User: The target is an anti-sigma factor antagonist from Nocardiopsaceae.

Target sequence: MTVLDTEQDQFVCDGITVVELGGEIDIATAEEAFTRITAAAADGCVVVDLSAVEFIDASGVNALVRALRFATGARHHLLLACPPRQLTRILDVLALGAVLPTHPDVSAARSAHDGSGHGAPR

Starting nanobody binder: ELQLVESGGGLVQAGGSLTVSCAASGFTISGYLVGWSRQAPGKERELVAYIFPDGYILYEDTVKGRFTISRDNAKNTLYLQMNSLKPEDTAMYYCARLDSGRGMEVYWGQGTQVTVSG

Computed backbone of the complex, before any changes:
Amino acid sequence: MTVLDTEQDQFVCDGITVVELGGEIDIATAEEAFTRITAAAADGCVVVDLSAVEFIDASGVNALVRALRFATGARHHLLLACPPRQLTRILDVLALGAVLPTHPDVSAARSAHDGSGHGAPR
Amino acid sequence: ELQLVESGGGLVQAGGSLTVSCAASGFTISGYLVGWSRQAPGKERELVAYIFPDGYILYEDTVKGRFTISRDNAKNTLYLQMNSLKPEDTAMYYCARLDSGRGMEVYWGQGTQVTVSG
């Protein structure tokens, strides 16, 4: 086995933190959501639990995209769980699903993370 | 009457450049999520570039560095400057605007064809 498998841009996860969001994620609240997610993503991989989110608009989608870019730069994964139907619909319509993959629940997101092929913490 | 009208498509040789534009009427593009997607024959529609309401710009990975999205709010017009074009950029290019209402409705143009030969 060569160094080639370790020369790829590899993510290192020391654990998974679940960040719960709720209520409305819009222009008034999106920056706070971003800050909460990235505070966790600085230290490890994150599952964002959207089950209590009642509304999300384009500002909210932007906050999630920015948080993903932050997590990737920190070499950590960011996974979305329990998306409200309107988020799923708009991700499909705008072809953003490849950028922001979603999972039906936190358990599914954890399972997808474990099978992603990055180096597991010991 | 709400319209998005794309223009500027055409035939261009590989390595060439082309700018497509999208004129909006009946509503403004300032302060909204706006951008471009494309659909090649036999493929699913894919993201090209979006400008988010706060000014953040997202590009699809394979166009980043080659394509530049911009808008002119005074002309209510969105632009996509495409450089270093490749045959795989051949597609129908659509502009879109996401409404800010709770329904999150998307308005699409009819598209403009970009064909890259060579």
């Amino acid at each position: 086995m060569t160094v080639l498998d370790t020369e790829q841009d590899q993510f290192v996860c020391d654990g998974i933190t679940v960040v719960e969001l709720g209520g409305e994620i819009d222009i008034a609240t999106a920056e706070e959501a971003f800050t909460r997610i990235t505070a966790a993503a600085a230290d490890g991989c994150v599952v964002v639990d959207l089950s209590a989110v009642e509304f999300i608009d384009a500002s909210g989608v932007n906050a999630l995209v920015r948080a993903l870019r932050f997590a990737t730069g920190a070499r950590h994964h960011l996974l979305l769980a329990c998306p409200p139907r309107q988020l799923t619909r708009i991700l499909d319509v705008l072809a953003l699903g490849a950028v922001l993959p979603t999972h039906p629940d936190v358990s599914a997101a954890r399972s997808a993370h474990d099978g992603s092929g990055h180096g597991a913490p010991r | 009457e709400l319209q998005l009208v794309e223009s500027g498509g055409g035939l261009v040789q590989a390595g060439g450049s082309l700018t497509v534009s999208c004129a909006a009427s009946g509503f403004t593009i300032s302060g909204y999520l706006v951008g471009w997607s494309r659909q090649a024959p036999g493929k699913e529609r894919e993201l090209v570039a979006y400008i988010f309401p706060d000014g953040y710009i997202l590009y699809e990975d394979t166009v980043k560095g080659r394509f530049t999205i911009s808008r002119d709010n005074a002309k209510n017009t969105l632009y996509l400057q495409m450089n270093s074009l490749k045959p795989e950029d051949t597609a129908m290019y659509y502009c879109a605007r996401l409404d800010s209402g709770r329904g999150m409705e998307v308005y699409w143009g009819q598209g403009t064809q970009v064909t890259v030969s060579g």

All effects on binding are estimated from computed structures, and neither has been tested experimentally.

What does the binder edit Val106Trp do?

Expert: The modelled interface holds about level, so the starting design remains the baseline. In the binder's CDR3 loop, Val106 rests against target Val93 and Leu94, and the larger tryptophan also reaches target Ile90. However, the pose shifts and binder Tyr50 loses its hydrogen bond to the target's Leu94 backbone, which may cancel the gain.

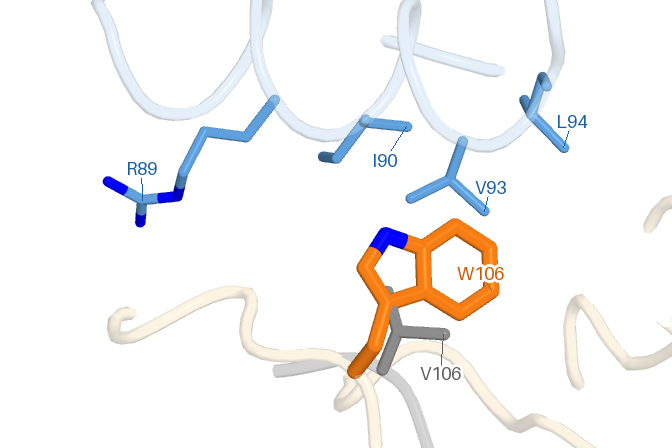
Val106Trp beside target Ile90, Val93 and Leu94, with the old side chain gray, the new one orange and target residues blue. Only one of the repeated predictions is pictured each time, with dashes for its possible hydrogen bonds; some don't hold up in repeat predictions, and the text doesn't count them.

User: What about Leu98Ile with Glu105Asp?

Expert: This candidate underperforms badly in silico. In the baseline's CDR3, Leu98 touches target Ala58 and Ile90, while binder Glu105 has no stable partner. The edited binder cannot be placed reliably, so the contacts cannot show which edit is responsible.

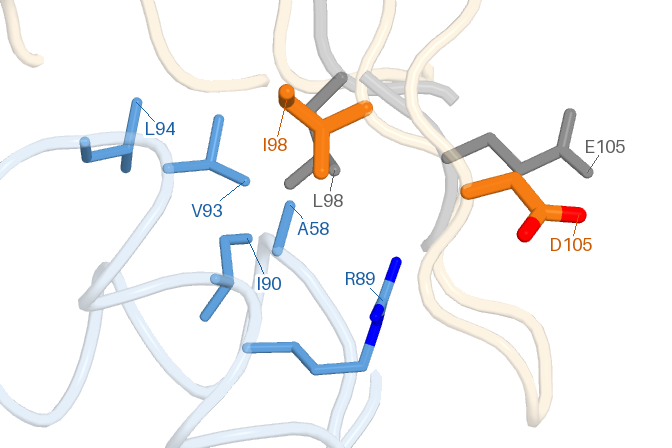
Leu98Ile and Glu105Asp with target Ala58, Arg89 and Ile90.

User: And Tyr56Phe?

Expert: It is predicted to diminish binding sharply. The CDR2 ring still lies against target Val65 and Arg69, but without its hydroxyl it cannot hydrogen-bond to that arginine. Binder Tyr50 also loses its bond to the target's Leu94 backbone and its contact with target Leu96, so the cost may extend beyond one hydroxyl.

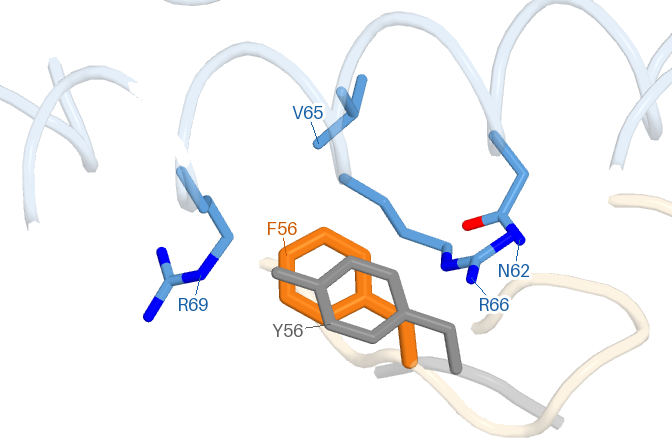
Tyr56Phe with target Val65 and Arg69.

User: How does Gly103Arg fare?

Expert: Predicted binding is essentially unchanged, and the baseline stays. This CDR3 position hydrogen-bonds to target Arg89 through its backbone, which both residues can do. The added side chain finds no lasting contact.

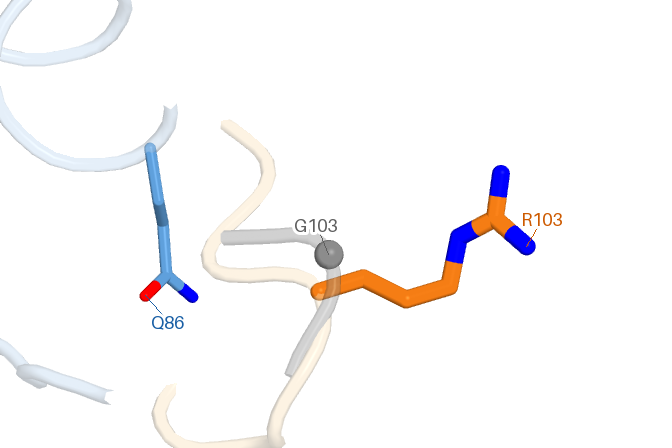
Gly103Arg near target Gln86.

User: What happens with Pro53Glu, Tyr56Glu, Arg102Asn and Met104Leu together?

Expert: The modelled interface deteriorates severely, leaving no dependable pose. The edits replace CDR2 residues that touch target Ala58, Val65 and Arg69, the arginine that forms a salt bridge with target Glu24, and the methionine against target Asp57, Gln86 and Ile90. Glutamates may be costly beside nonpolar surface, but no edit can be singled out.

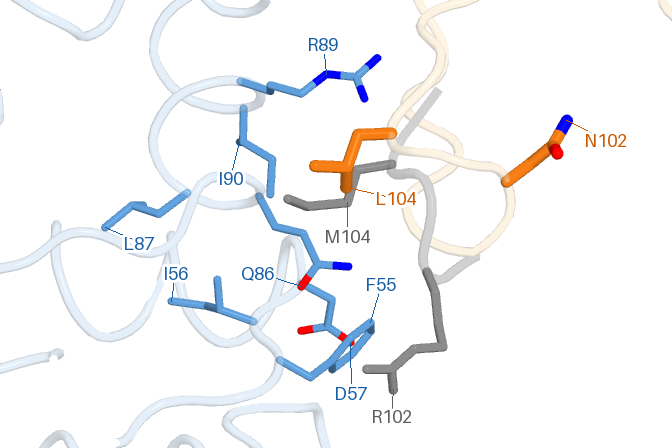
Met104Leu and Arg102Asn with target Phe55, Asp57, Gln86 and Ile90.

User: What does Tyr32Val do?

Expert: It outperforms the baseline in silico and takes its place. Neither residue at this CDR1 position steadily touches the target, although binder Met104 trades target Gln86 for Phe55. The benefit may come indirectly through loop shape; the contacts do not explain it.

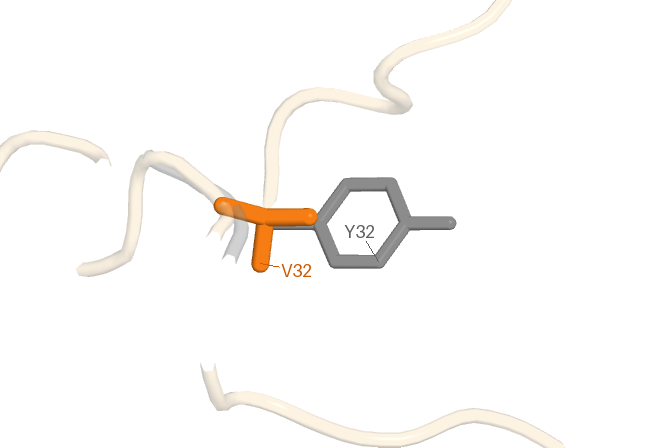
Tyr32Val, with no target residue close enough to draw.

User: And Gly31Val with Tyr56Phe?

Expert: The pair is predicted to diminish binding greatly. Binder position 31 makes no steady contact either way. In this baseline, binder Tyr56 lies along target Asn62, Val65 and Arg66, whereas phenylalanine meets target Val65 and Arg69. Binder Asp54 gains a salt bridge to that Arg69, but binder Leu33 leaves target Ala58 and Leu94.

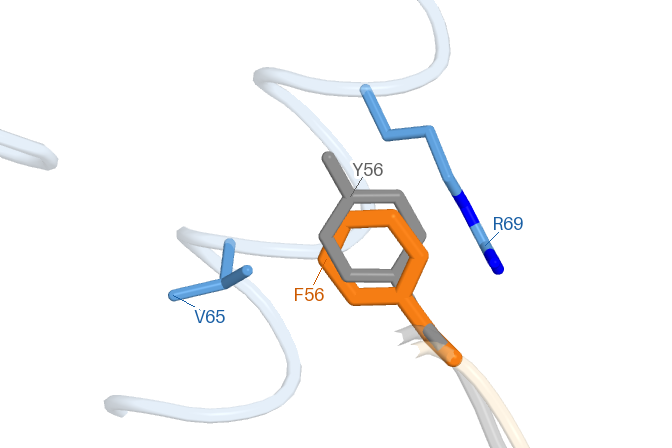
Tyr56Phe with target Val65 and Arg69, the old binder overlaid on the new pose.

User: What about Tyr56Phe alone on this baseline?

Expert: It underperforms in silico, though less severely than the pair. The ring again exchanges target Asn62 and Arg66 for Arg69, and binder Met104 loses target Phe55. Tyrosine's hydroxyl may suit this partly polar helix face in the current pose.

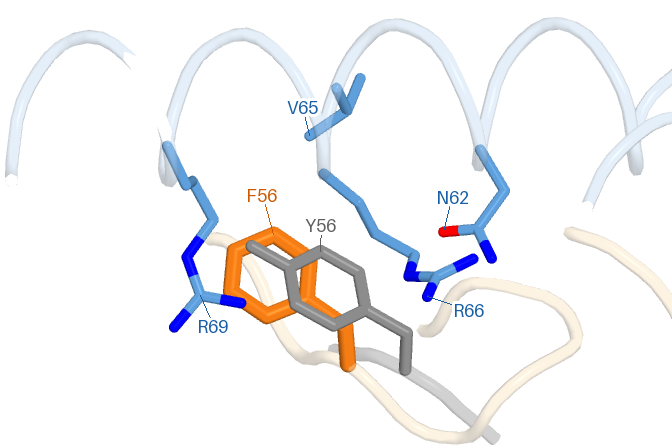
Tyr56Phe with target Asn62, Val65, Arg66 and Arg69.

User: How about Phe52Val, Tyr56Phe, Gly103Asp and Met104Thr?

Expert: Here the modelled interface deteriorates markedly. The smaller binder residue 52 moves from target Val61 to Val65, and binder Phe56 again turns to target Arg69. Binder position 103 loses its backbone bond to target Arg89. Binder Thr104 adds a hydrogen bond to target Gln86, apparently too little to offset the combined changes.

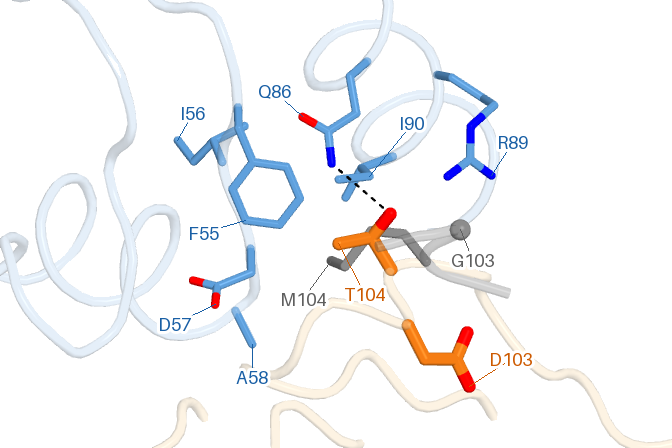
Met104Thr and Gly103Asp with target Phe55, Asp57, Gln86 and Arg89.

User: What comes of Val32Tyr, Val34Met, Asp99Glu and Met104Leu?

Expert: This candidate underperforms by a wide margin in silico. The pose shifts, and binder residue 104 leaves target Phe55 and Asp57 to lie against Arg89 and Ile90, losing its backbone hydrogen bond. Binder Glu99 only grazes target Ala58. Neither CDR1 position makes steady contact, though undoing the helpful Tyr32Val may contribute.

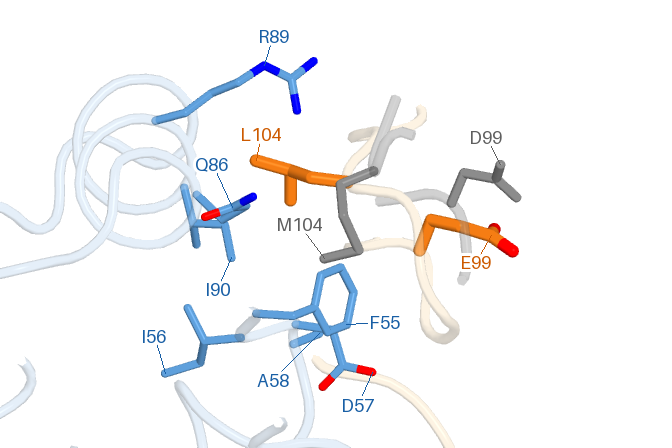
Met104Leu and Asp99Glu with target Asp57, Ala58, Arg89 and Ile90.

User: And Asp99Ala by itself?

Expert: It is predicted to diminish binding substantially. Neither side chain holds onto the target, yet contacts rearrange: binder Leu98 gains target Ile90 and Leu94, while binder Tyr56 loses target Asn62 and Arg66. The aspartate may help shape CDR3 in this baseline.

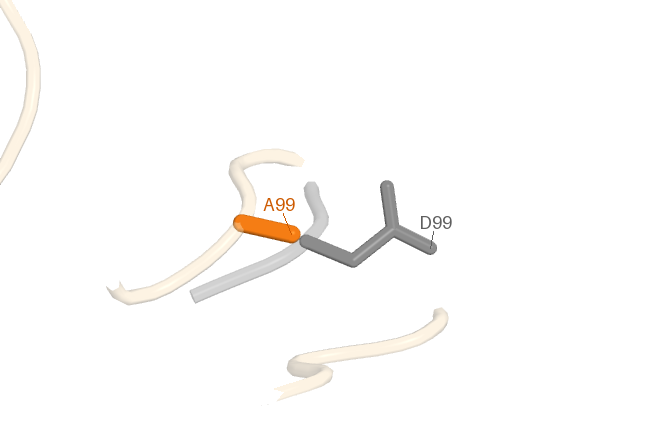
Asp99Ala, with no target residue near enough to show.

User: What about Gly31Val, Tyr56Phe, Met104Leu and Val106Trp together?

Expert: The modelled interface improves, and all four edits enter the baseline. In a shifted pose, binder Leu104 sits among target Ile56, Asp57, Ala58, Val61 and Gln86, where methionine lay against Phe55 and Asp57. Binder Trp106 adds target Ile90, and binder Phe56 meets target Leu4, Val65 and Arg69. Binder Val31 has no steady contact.

Each edit has appeared in a neutral or losing candidate, so their value seems to depend on context. Broader nonpolar packing is a plausible reason, but no single edit earns the credit.

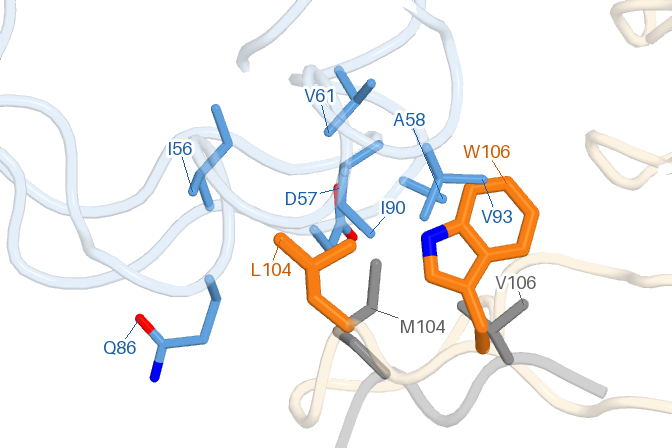
Met104Leu and Val106Trp with target Ile56, Val61, Ile90 and Val93.

User: What do Asp99Ala and Trp106Ile do?

Expert: Together they are predicted to boost binding, and both are carried forward. Binder Ala99 settles against target Ala58, which aspartate only brushed. Binder Ile106 keeps target Ile90 but releases Val93 and Leu94, while binder Tyr50 picks up target Val93. Smaller nonpolar side chains may let CDR3 fit more closely. Since Asp99Ala alone hurt earlier, any benefit from it probably depends on the surrounding edits.

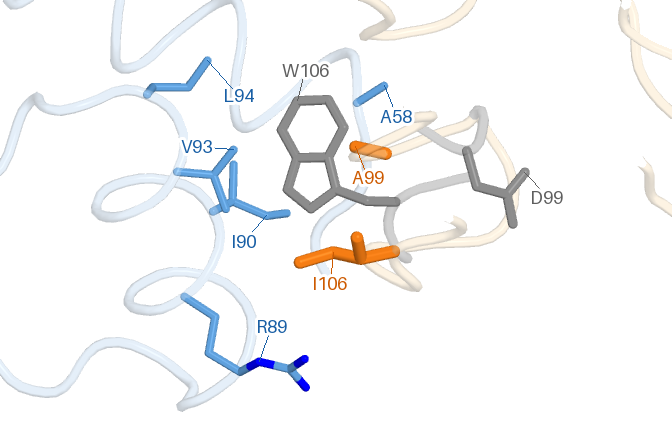
Trp106Ile and Asp99Ala with target Ala58, Ile90, Val93 and Leu94.

User: How do Tyr50Arg and Phe56Leu fare?

Expert: They underperform heavily in silico. Binder Tyr50 covers target Val93 and Leu94, whereas arginine hydrogen-bonds to the target backbone at Leu94 and Ala95. Binder Leu56 keeps target Arg69 and adds Val65, but the pose moves and binder Pro53 loses target Ala58 and Asn62. The new bonds seem a poor exchange for aromatic packing.

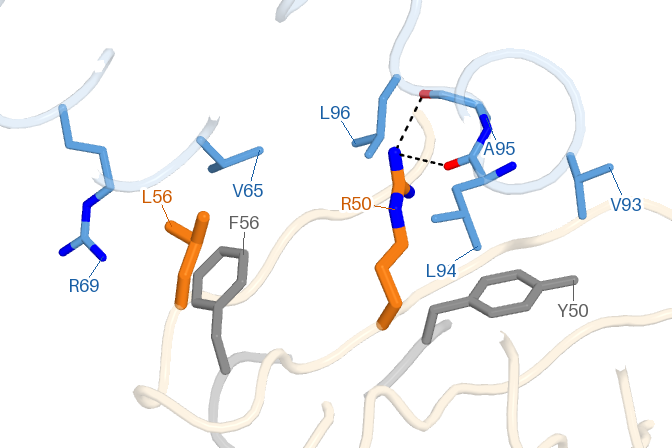
Phe56Leu and Tyr50Arg with target Val65, Arg69, Leu94 and Ala95.

User: And Phe56Pro?

Expert: The modelled interface deteriorates drastically. The ring that leans on target Arg69 is gone, and no trustworthy pose emerges. Proline restricts the backbone and lacks an amide hydrogen, so it may distort CDR2.

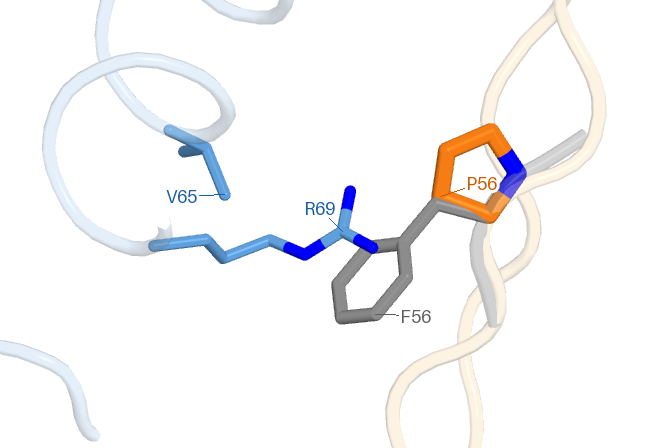
Phe56Pro overlaid on the earlier design's pose, with target Val65 and Arg69.

User: What does Tyr50Asn do?

Expert: It is predicted to diminish binding strongly. Asparagine hydrogen-bonds to the target's Leu94 backbone but gives up tyrosine's packing on target Val93 and Leu94. The pose shifts, and binder Phe52 also loses that leucine. As with arginine, a polar contact appears unable to replace a ring over this hydrophobic patch.

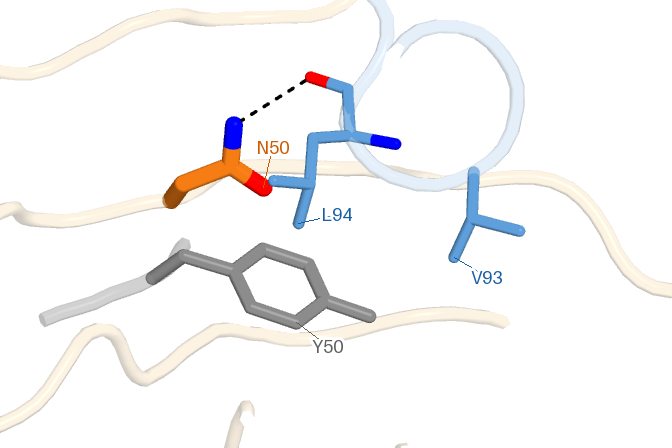
Tyr50Asn with target Val93 and Leu94.

User: What about Leu58Ile?

Expert: It roughly matches the baseline in silico and is not kept. This CDR2 residue retains target Leu96 and swaps target Leu94 for Leu4, suggesting that a similarly sized aliphatic side chain is tolerated.

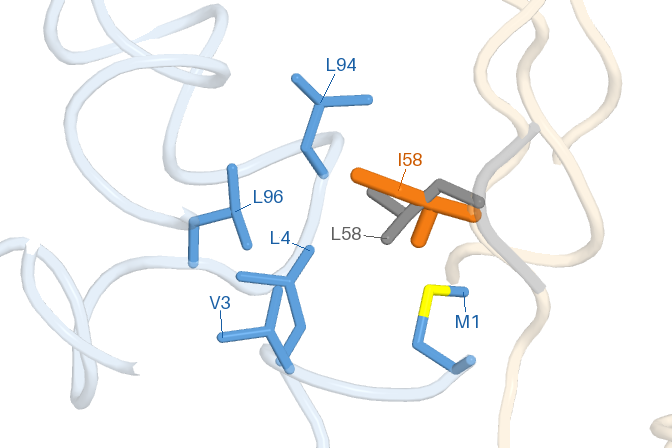
Leu58Ile with target Leu4, Leu94 and Leu96.

User: And Leu58Trp?

Expert: This candidate greatly underperforms in silico. Tryptophan keeps target Leu96 but loses Leu94, and the pose changes. Binder Tyr50, Phe52 and Pro53 lose target Val93, Leu94 and Ala58, respectively, as though the bulky ring displaces CDR2.

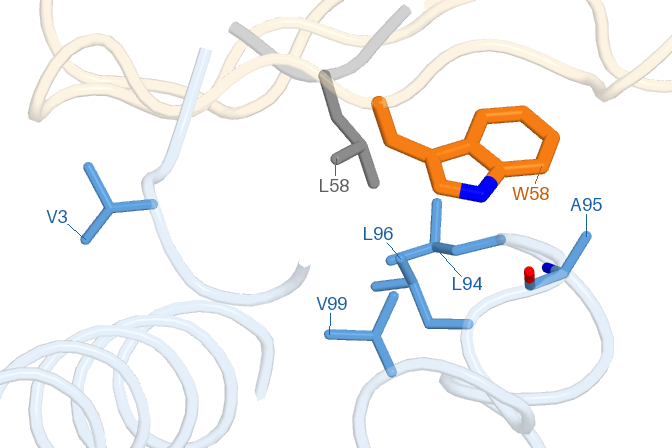
Leu58Trp with target Leu94, Ala95 and Leu96.

User: Which design is best overall?

Expert: The baseline carrying Gly31Val, Tyr32Val, Tyr56Phe, Asp99Ala, Met104Leu and Val106Ile far outperforms the start in silico, with a confidently modelled interface.

Final sequence: ELQLVESGGGLVQAGGSLTVSCAASGFTISVVLVGWSRQAPGKERELVAYIFPDGFILYEDTVKGRFTISRDNAKNTLYLQMNSLKPEDTAMYYCARLASGRGLEIYWGQGTQVTVSG

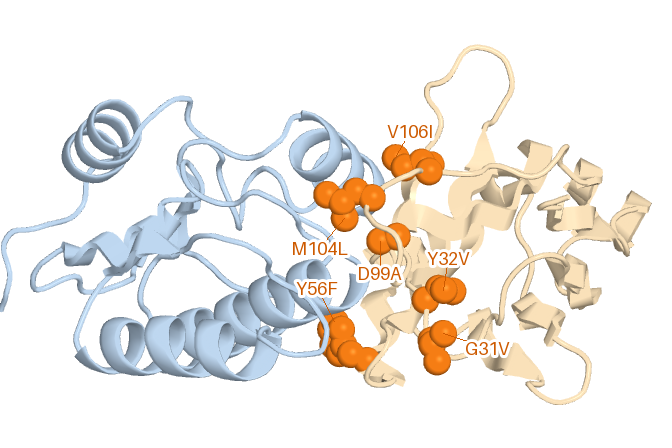
The final complex, with the target pale blue, the binder pale orange and side chains that differ from the start as orange spheres.

User: What does this target want from a binder?

Expert: The predictions favor nonpolar cover over target Ile90, Val93, Leu94 and Leu96. The binder supplies it with an aromatic Tyr50, a medium aliphatic residue at 58, Leu98 and Ile106, supported by framework Leu47 and Trp108. Binder Leu104 fits between the target's Ile56 and Asp57 and its helical Gln86, Leu87 and Ile90.

Along the target helix from Ala58 to Arg69, they favor the binder's rings at Phe52, Pro53 and Phe56 and a small Ala99. Hydrogen bonds join binder Asp54 to target Asn62, and the backbone of binder Ser100 to that of target Ala58. Away from the interface, valine is preferred to tyrosine at binder position 32.

They disfavor trading the binder's Tyr50 ring for a polar side chain, proline at 56 and tryptophan at 58. Binder Phe56 and Ala99 are favored only in combination with other edits: each, introduced alone on an earlier baseline, is predicted to diminish binding.